The target is a DUF1896 domain-containing protein.

Target sequence: MKAKNNRQELSYYGLLLHSYLQESHPDKTEDSQFIKTRADIAAEAYSNAIKDGYSHDRAEEMACKALYEGLLFSKFDTVRSILLEEFSYIPESEVFQKTMLLLPLCEEVFTEYTLHDEFAYSAEYNLLYTELVGLIDIWEDEHEL

Starting minibinder sequence: NRTPEEKAEKFLLFSEMAIDRTREAAEAVLRYLENGDPEDLERAITYARRAAMSIRFAEGYLS

All structures and outcomes here are computed rather than measured, with each effect judged at a predicted binding interface.

Round 1 puts K7Y and R56Y into the starting design, our initial running best. The prediction is that this variant may well bind far less tightly. Binder Lys7 only grazes target Asp141, whereas Arg56, on helix 2, forms a salt bridge with target Glu108. Tyrosine cannot supply that charge, a plausible cause, but the variant has no reliable modelled position and neither mutation is tested separately. Both are dropped.

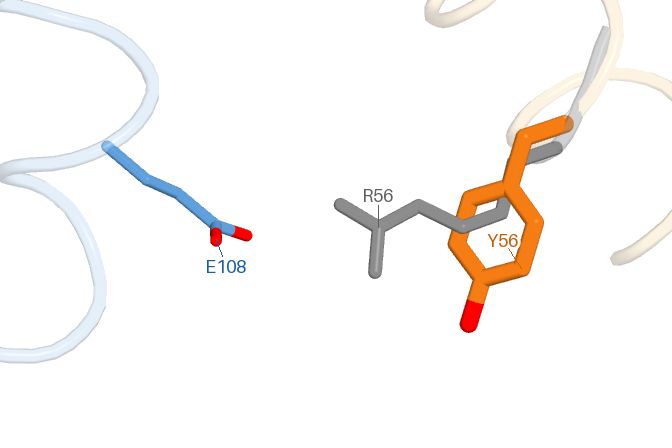
R56Y near target Glu108, with the old side chain gray, the new one orange and the target residue blue. These views use one predicted model apiece and draw its polar contacts as dashes; a bond that most other predictions lack is treated as absent in the text.

Introduced into the running best in round 2, R2Y and M53R produce a large predicted loss in binding. Binder Arg2, in the N-terminal loop, lies against target Asp137 and pairs with its charge, while Met53 rests on target Glu112. The variant cannot be placed confidently, so disturbing either contact could be responsible.

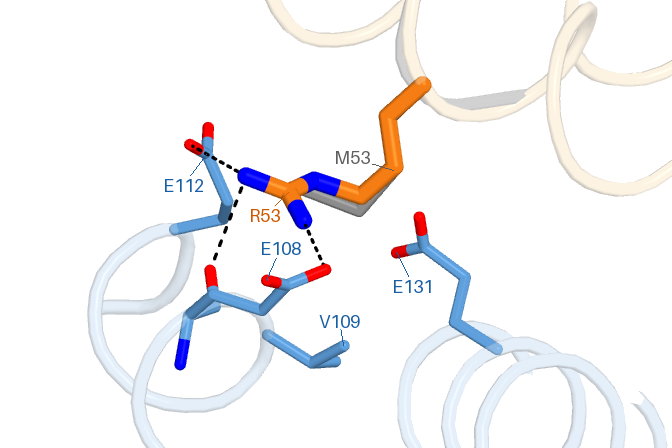
M53R with target Glu108, Val109, Glu112 and Glu131.

Round 3 tries R50V. According to the prediction, this variant binds far worse than the running best. Binder Arg50 leans on target Glu112, hydrogen-bonds to its backbone and forms a salt bridge with target Glu124. No dependable complex emerges with valine, which is presumably too short and nonpolar to do those jobs.

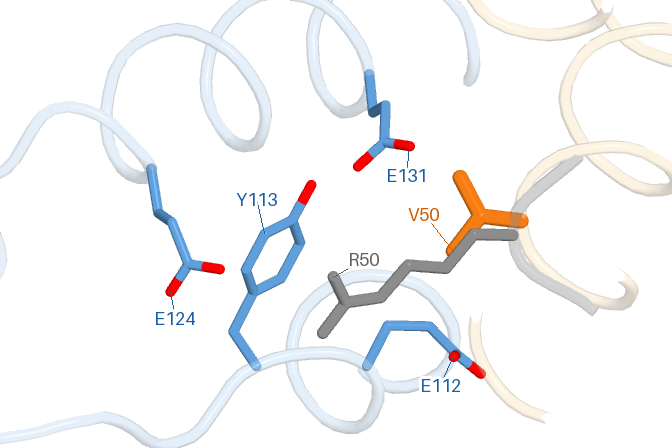
R50V laid onto the earlier design's pose, with target Glu112, Tyr113, Glu124 and Glu131.

Round 4 pairs R21Y with S54H. The way I read the prediction, this is roughly a non-event for binding. Binder Arg21 hydrogen-bonds to target Tyr113 and forms a salt bridge with target Glu131; Tyr21 merely brushes target Leu127. However, binder His54 presses against Glu131 and hydrogen-bonds to it, where serine hardly reached. Gains and losses, including shifts at neighboring residues, may cancel. The starting design stays.

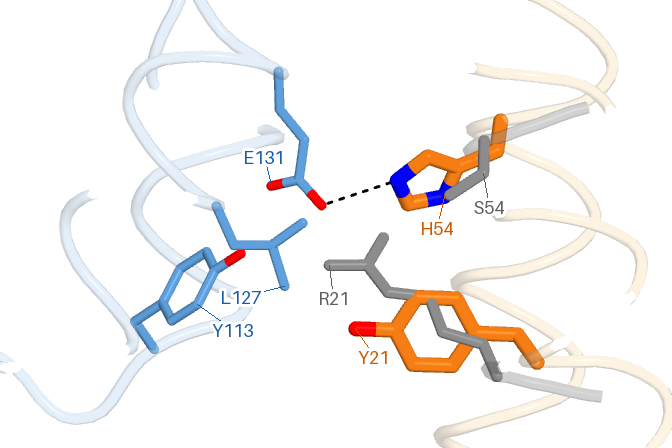
R21Y and S54H with target Tyr113, Leu127 and Glu131.

In round 5, M17F with Y61H seems to diminish predicted affinity sharply. Binder Met17 sits against target Leu127 and Glu131, while Tyr61 covers target Gly134 and Asp137 and hydrogen-bonds to the latter. A rigid ring at 17 or shorter reach at 61 could hurt, but the modelled complex is too uncertain to say.

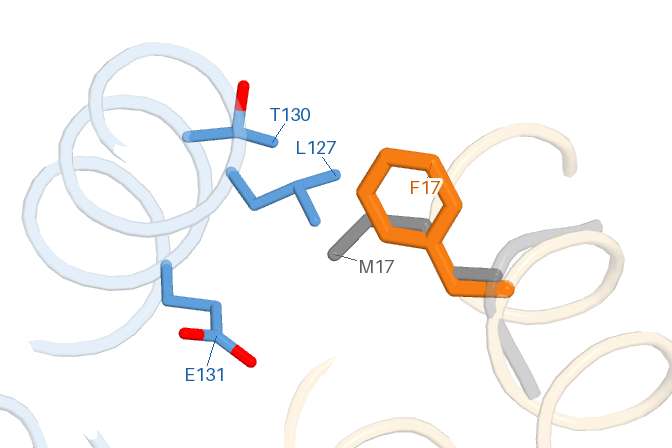
M17F laid onto the earlier design's pose, with target Leu127, Thr130 and Glu131.

Round 6 tests R2I. Seemingly, its computed affinity is far lower than the running best's, and no clear binding position emerges. Isoleucine cannot replace binder Arg2's salt bridge to target Asp137, which suggests that this loop contact matters and may also explain round 2.

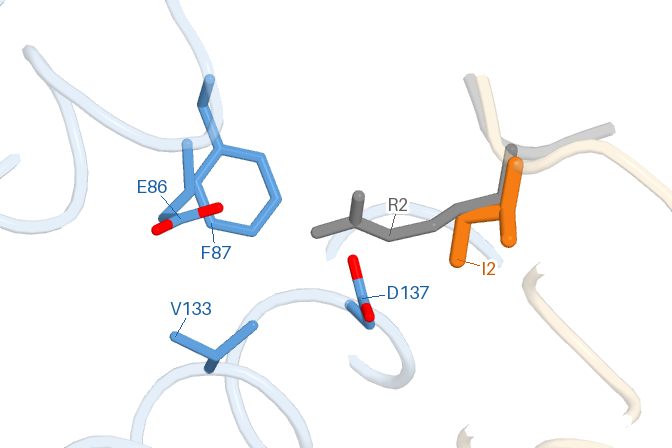
R2I with target Glu86, Phe87, Val133 and Asp137.

Round 7 combines L13F and R49K. As modelled, this variant may well bind less tightly than the running best. Binder Leu13 rests on target Thr130, and Arg49 forms a salt bridge with target Glu112. Lysine keeps the charge with less reach, and phenylalanine adds bulk, but without a trustworthy structure the cause stays open.

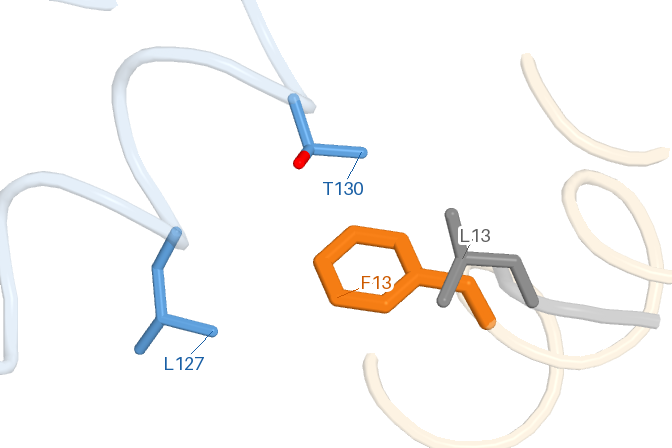
L13F with target Leu127 and Thr130.

Introduced in round 8, F14Y and R49K produce a large loss in predicted binding. Binder Phe14 lies across target Thr130, Glu131 and Gly134. Glycine allows a close approach that may leave no room for an added hydroxyl. That is tentative, since the variant's placement is unreliable and R49K could contribute.

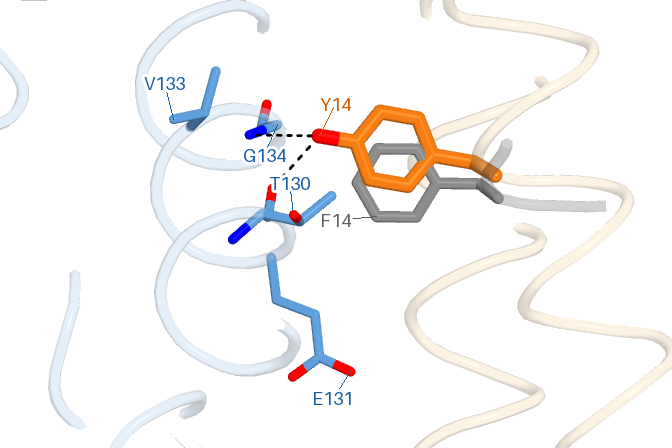
F14Y with target Thr130, Glu131, Val133 and Gly134.

Round 9 brings L13R and G60A, which I read as a predicted loss for binding. Binder Ala60 settles against target Ile138, which glycine scarcely reached. But Arg13 only skims target Thr130, where leucine packed, and binder Phe57 loses target Val109. The lost packing apparently outweighs the new.

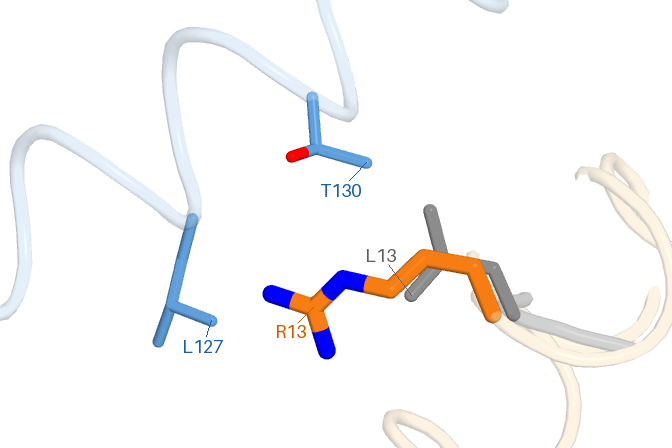
L13R beside target Leu127 and Thr130.

In round 10, R49H seems to leave computed affinity about intact. Binder His49 makes only glancing contact with target Glu112, so the salt bridge that Arg49 makes there looks dispensable. The starting design remains the running best.

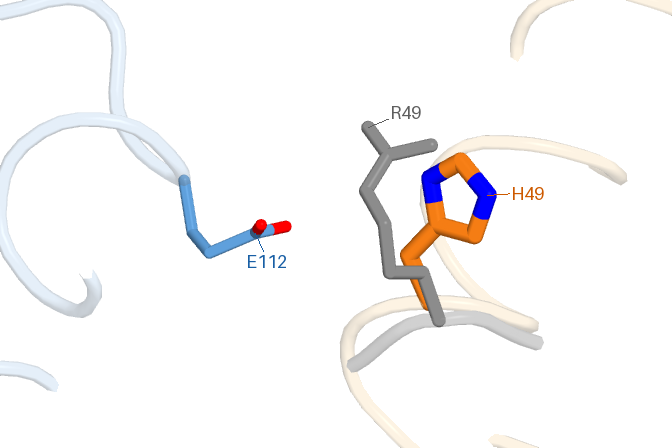
R49H beside target Glu112.

Round 11 tries R50M. Seemingly, its predicted affinity is far lower than the running best's, with no convincing bound arrangement. Methionine is longer than valine yet also fares badly, suggesting that length cannot replace binder Arg50's polar bonds to target Glu112 and Glu124.

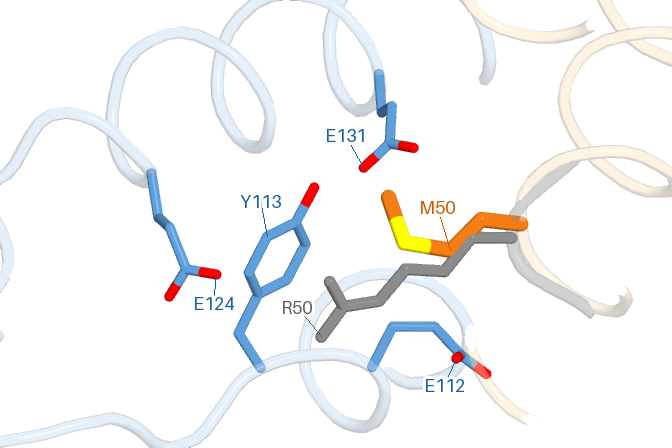
R50M laid onto the earlier design's pose, with target Glu112, Tyr113, Glu124 and Glu131.

Round 12 combines N1V and M17H. By prediction, this variant may well bind more tightly than the running best, and it takes over. Binder Val1 packs against target Tyr89, which asparagine only grazed, and His17 rests on target Thr130 instead of Leu127 and Glu131. Binder Phe57 and Tyr61 gain packing, while Arg21 loses its polar bonds and Arg50 its hydrogen bond to the target backbone. Added packing may explain the gain, but neither mutation can claim it alone.

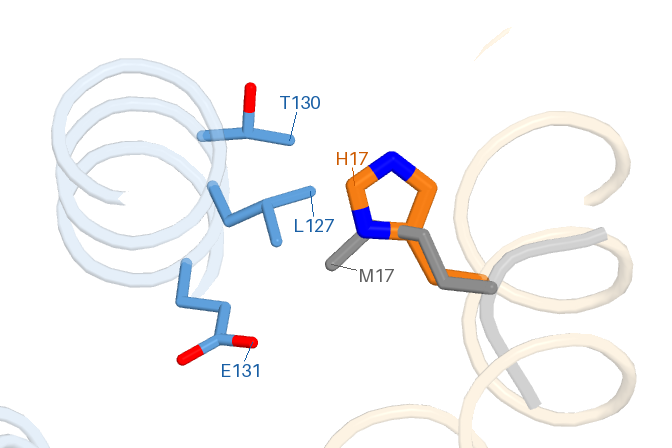
M17H with target Leu127, Thr130 and Glu131.

Introduced into this new running best in round 13, R21Y produces a large predicted gain in binding and is kept. Binder Arg21 now only brushes target Leu127, whereas Tyr21 lies against it and hydrogen-bonds to target Tyr113 and Glu131. A ring tipped with a hydroxyl seems to suit this partly nonpolar, partly polar patch. Binder Arg50 regains its backbone bond, though Val1 leaves target Tyr89. In round 4 the same tyrosine replaced a well-engaged arginine and made no such bonds, perhaps because its neighbors at 17 and 54 differed.

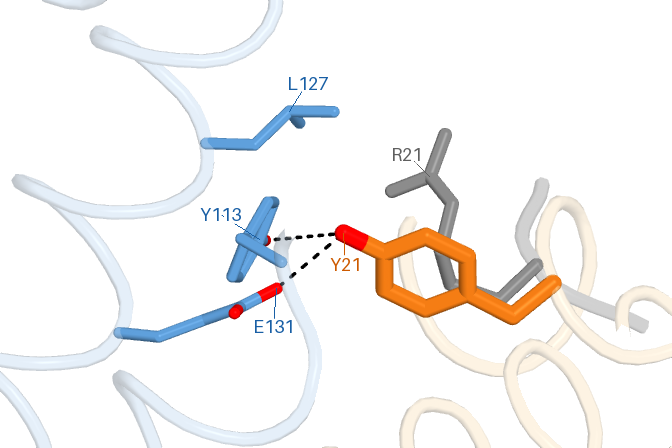
R21Y with target Tyr113, Leu127 and Glu131.

In round 14, H17M with S54N seems to enhance predicted affinity, and both are carried forward. The restored binder Met17 spans target Leu127, Thr130 and Glu131, where histidine packed only against Thr130. Binder Asn54 reaches further than serine to touch Glu131 and hydrogen-bond to it. Either change, or both, could supply the gain.

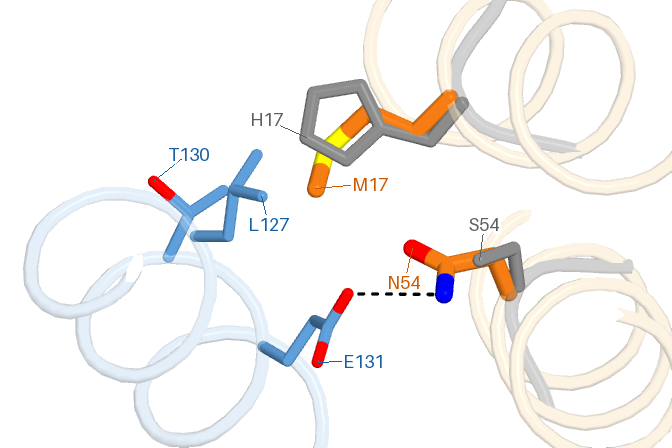
H17M and S54N with target Leu127, Thr130 and Glu131.

Round 15 pairs L13R with R50H. Seemingly, modelled affinity is far lower than the running best's. Binder Arg13 still rests on target Thr130, and His50 keeps arginine's packing and its hydrogen bond to the backbone of target Glu112. The salt bridge to target Glu124 disappears, making it the leading suspect, although L13R may contribute and binder Tyr61 also slips off target Gly134.

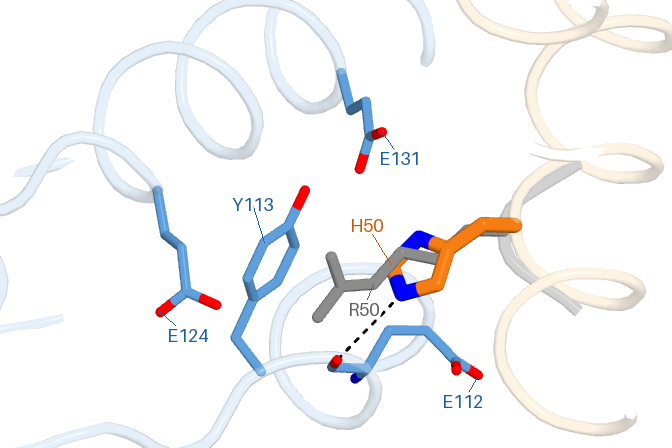
R50H with target Glu112, Tyr113, Glu124 and Glu131.

Round 16 tries M17S and Y21V. The way I see it, the pair is a large predicted loss for binding. Binder Ser17 gives up methionine's broad packing and hardly reaches target Glu131, while Val21 loses tyrosine's hydrogen bonds and finds no lasting contact. Binder Arg50 shifts from target Glu124 toward Tyr113 and Glu131, perhaps into the vacated space. Neither mutation is kept.

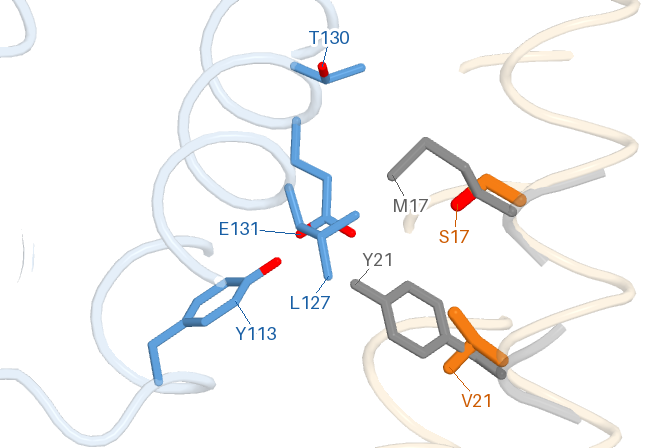
M17S and Y21V with target Tyr113, Leu127, Thr130 and Glu131.

Round 17 applies R50V to the current running best. Taken alone, it may well make binding far weaker, the prediction suggests. As in round 3, the variant cannot be positioned reliably. Improvements elsewhere apparently do not replace binder Arg50's hold on target Glu112, Tyr113 and Glu124.

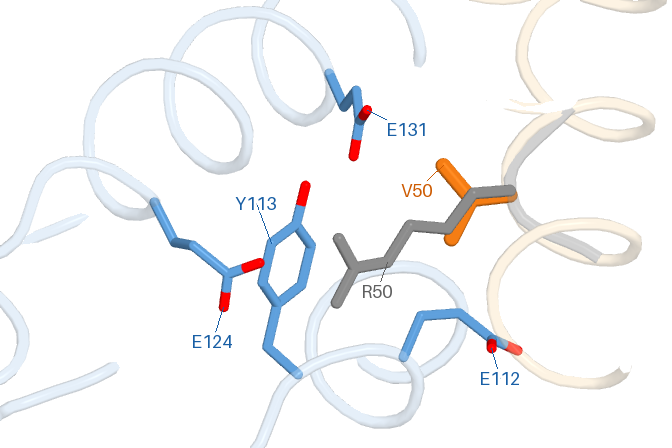
R50V laid onto the earlier design's pose, beside target Glu112, Tyr113, Glu124 and Glu131.

The best design overall comes from round 14. It carries N1V, R21Y and S54N, has a confidently modelled interface, and is predicted to bind far better than the start.

Final sequence: VRTPEEKAEKFLLFSEMAIDYTREAAEAVLRYLENGDPEDLERAITYARRAAMNIRFAEGYLS

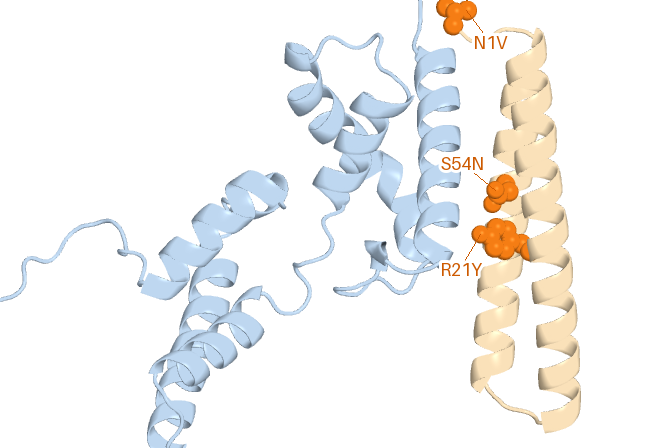
The whole final complex, with the target pale blue, the binder pale orange and the side chains that differ from the start as orange spheres.

The predictions favor a binder that meets this acidic surface with well-placed arginines. Binder Arg50, paired with target Glu124, and Arg2, paired with target Asp137, have the clearest support. The case for Arg56 at target Glu108 rests on a double mutation, while position 49 tolerates histidine. Around target Glu131, the favored combination is binder Tyr21 and Asn54 for hydrogen bonds and a long, flexible Met17 for packing, though tyrosine's benefit depends on its background. Binder Leu13, Phe14, Met53, Phe57 and Tyr61 supply nonpolar and aromatic packing, mostly along the target helix from Thr130 to Ile138.

The predictions disfavor giving up arginine at binder position 2 or 50, and shrinking 17 and 21 together. On the weaker evidence of paired mutations, they also argue against phenylalanine or arginine at 13 and tyrosine at 14.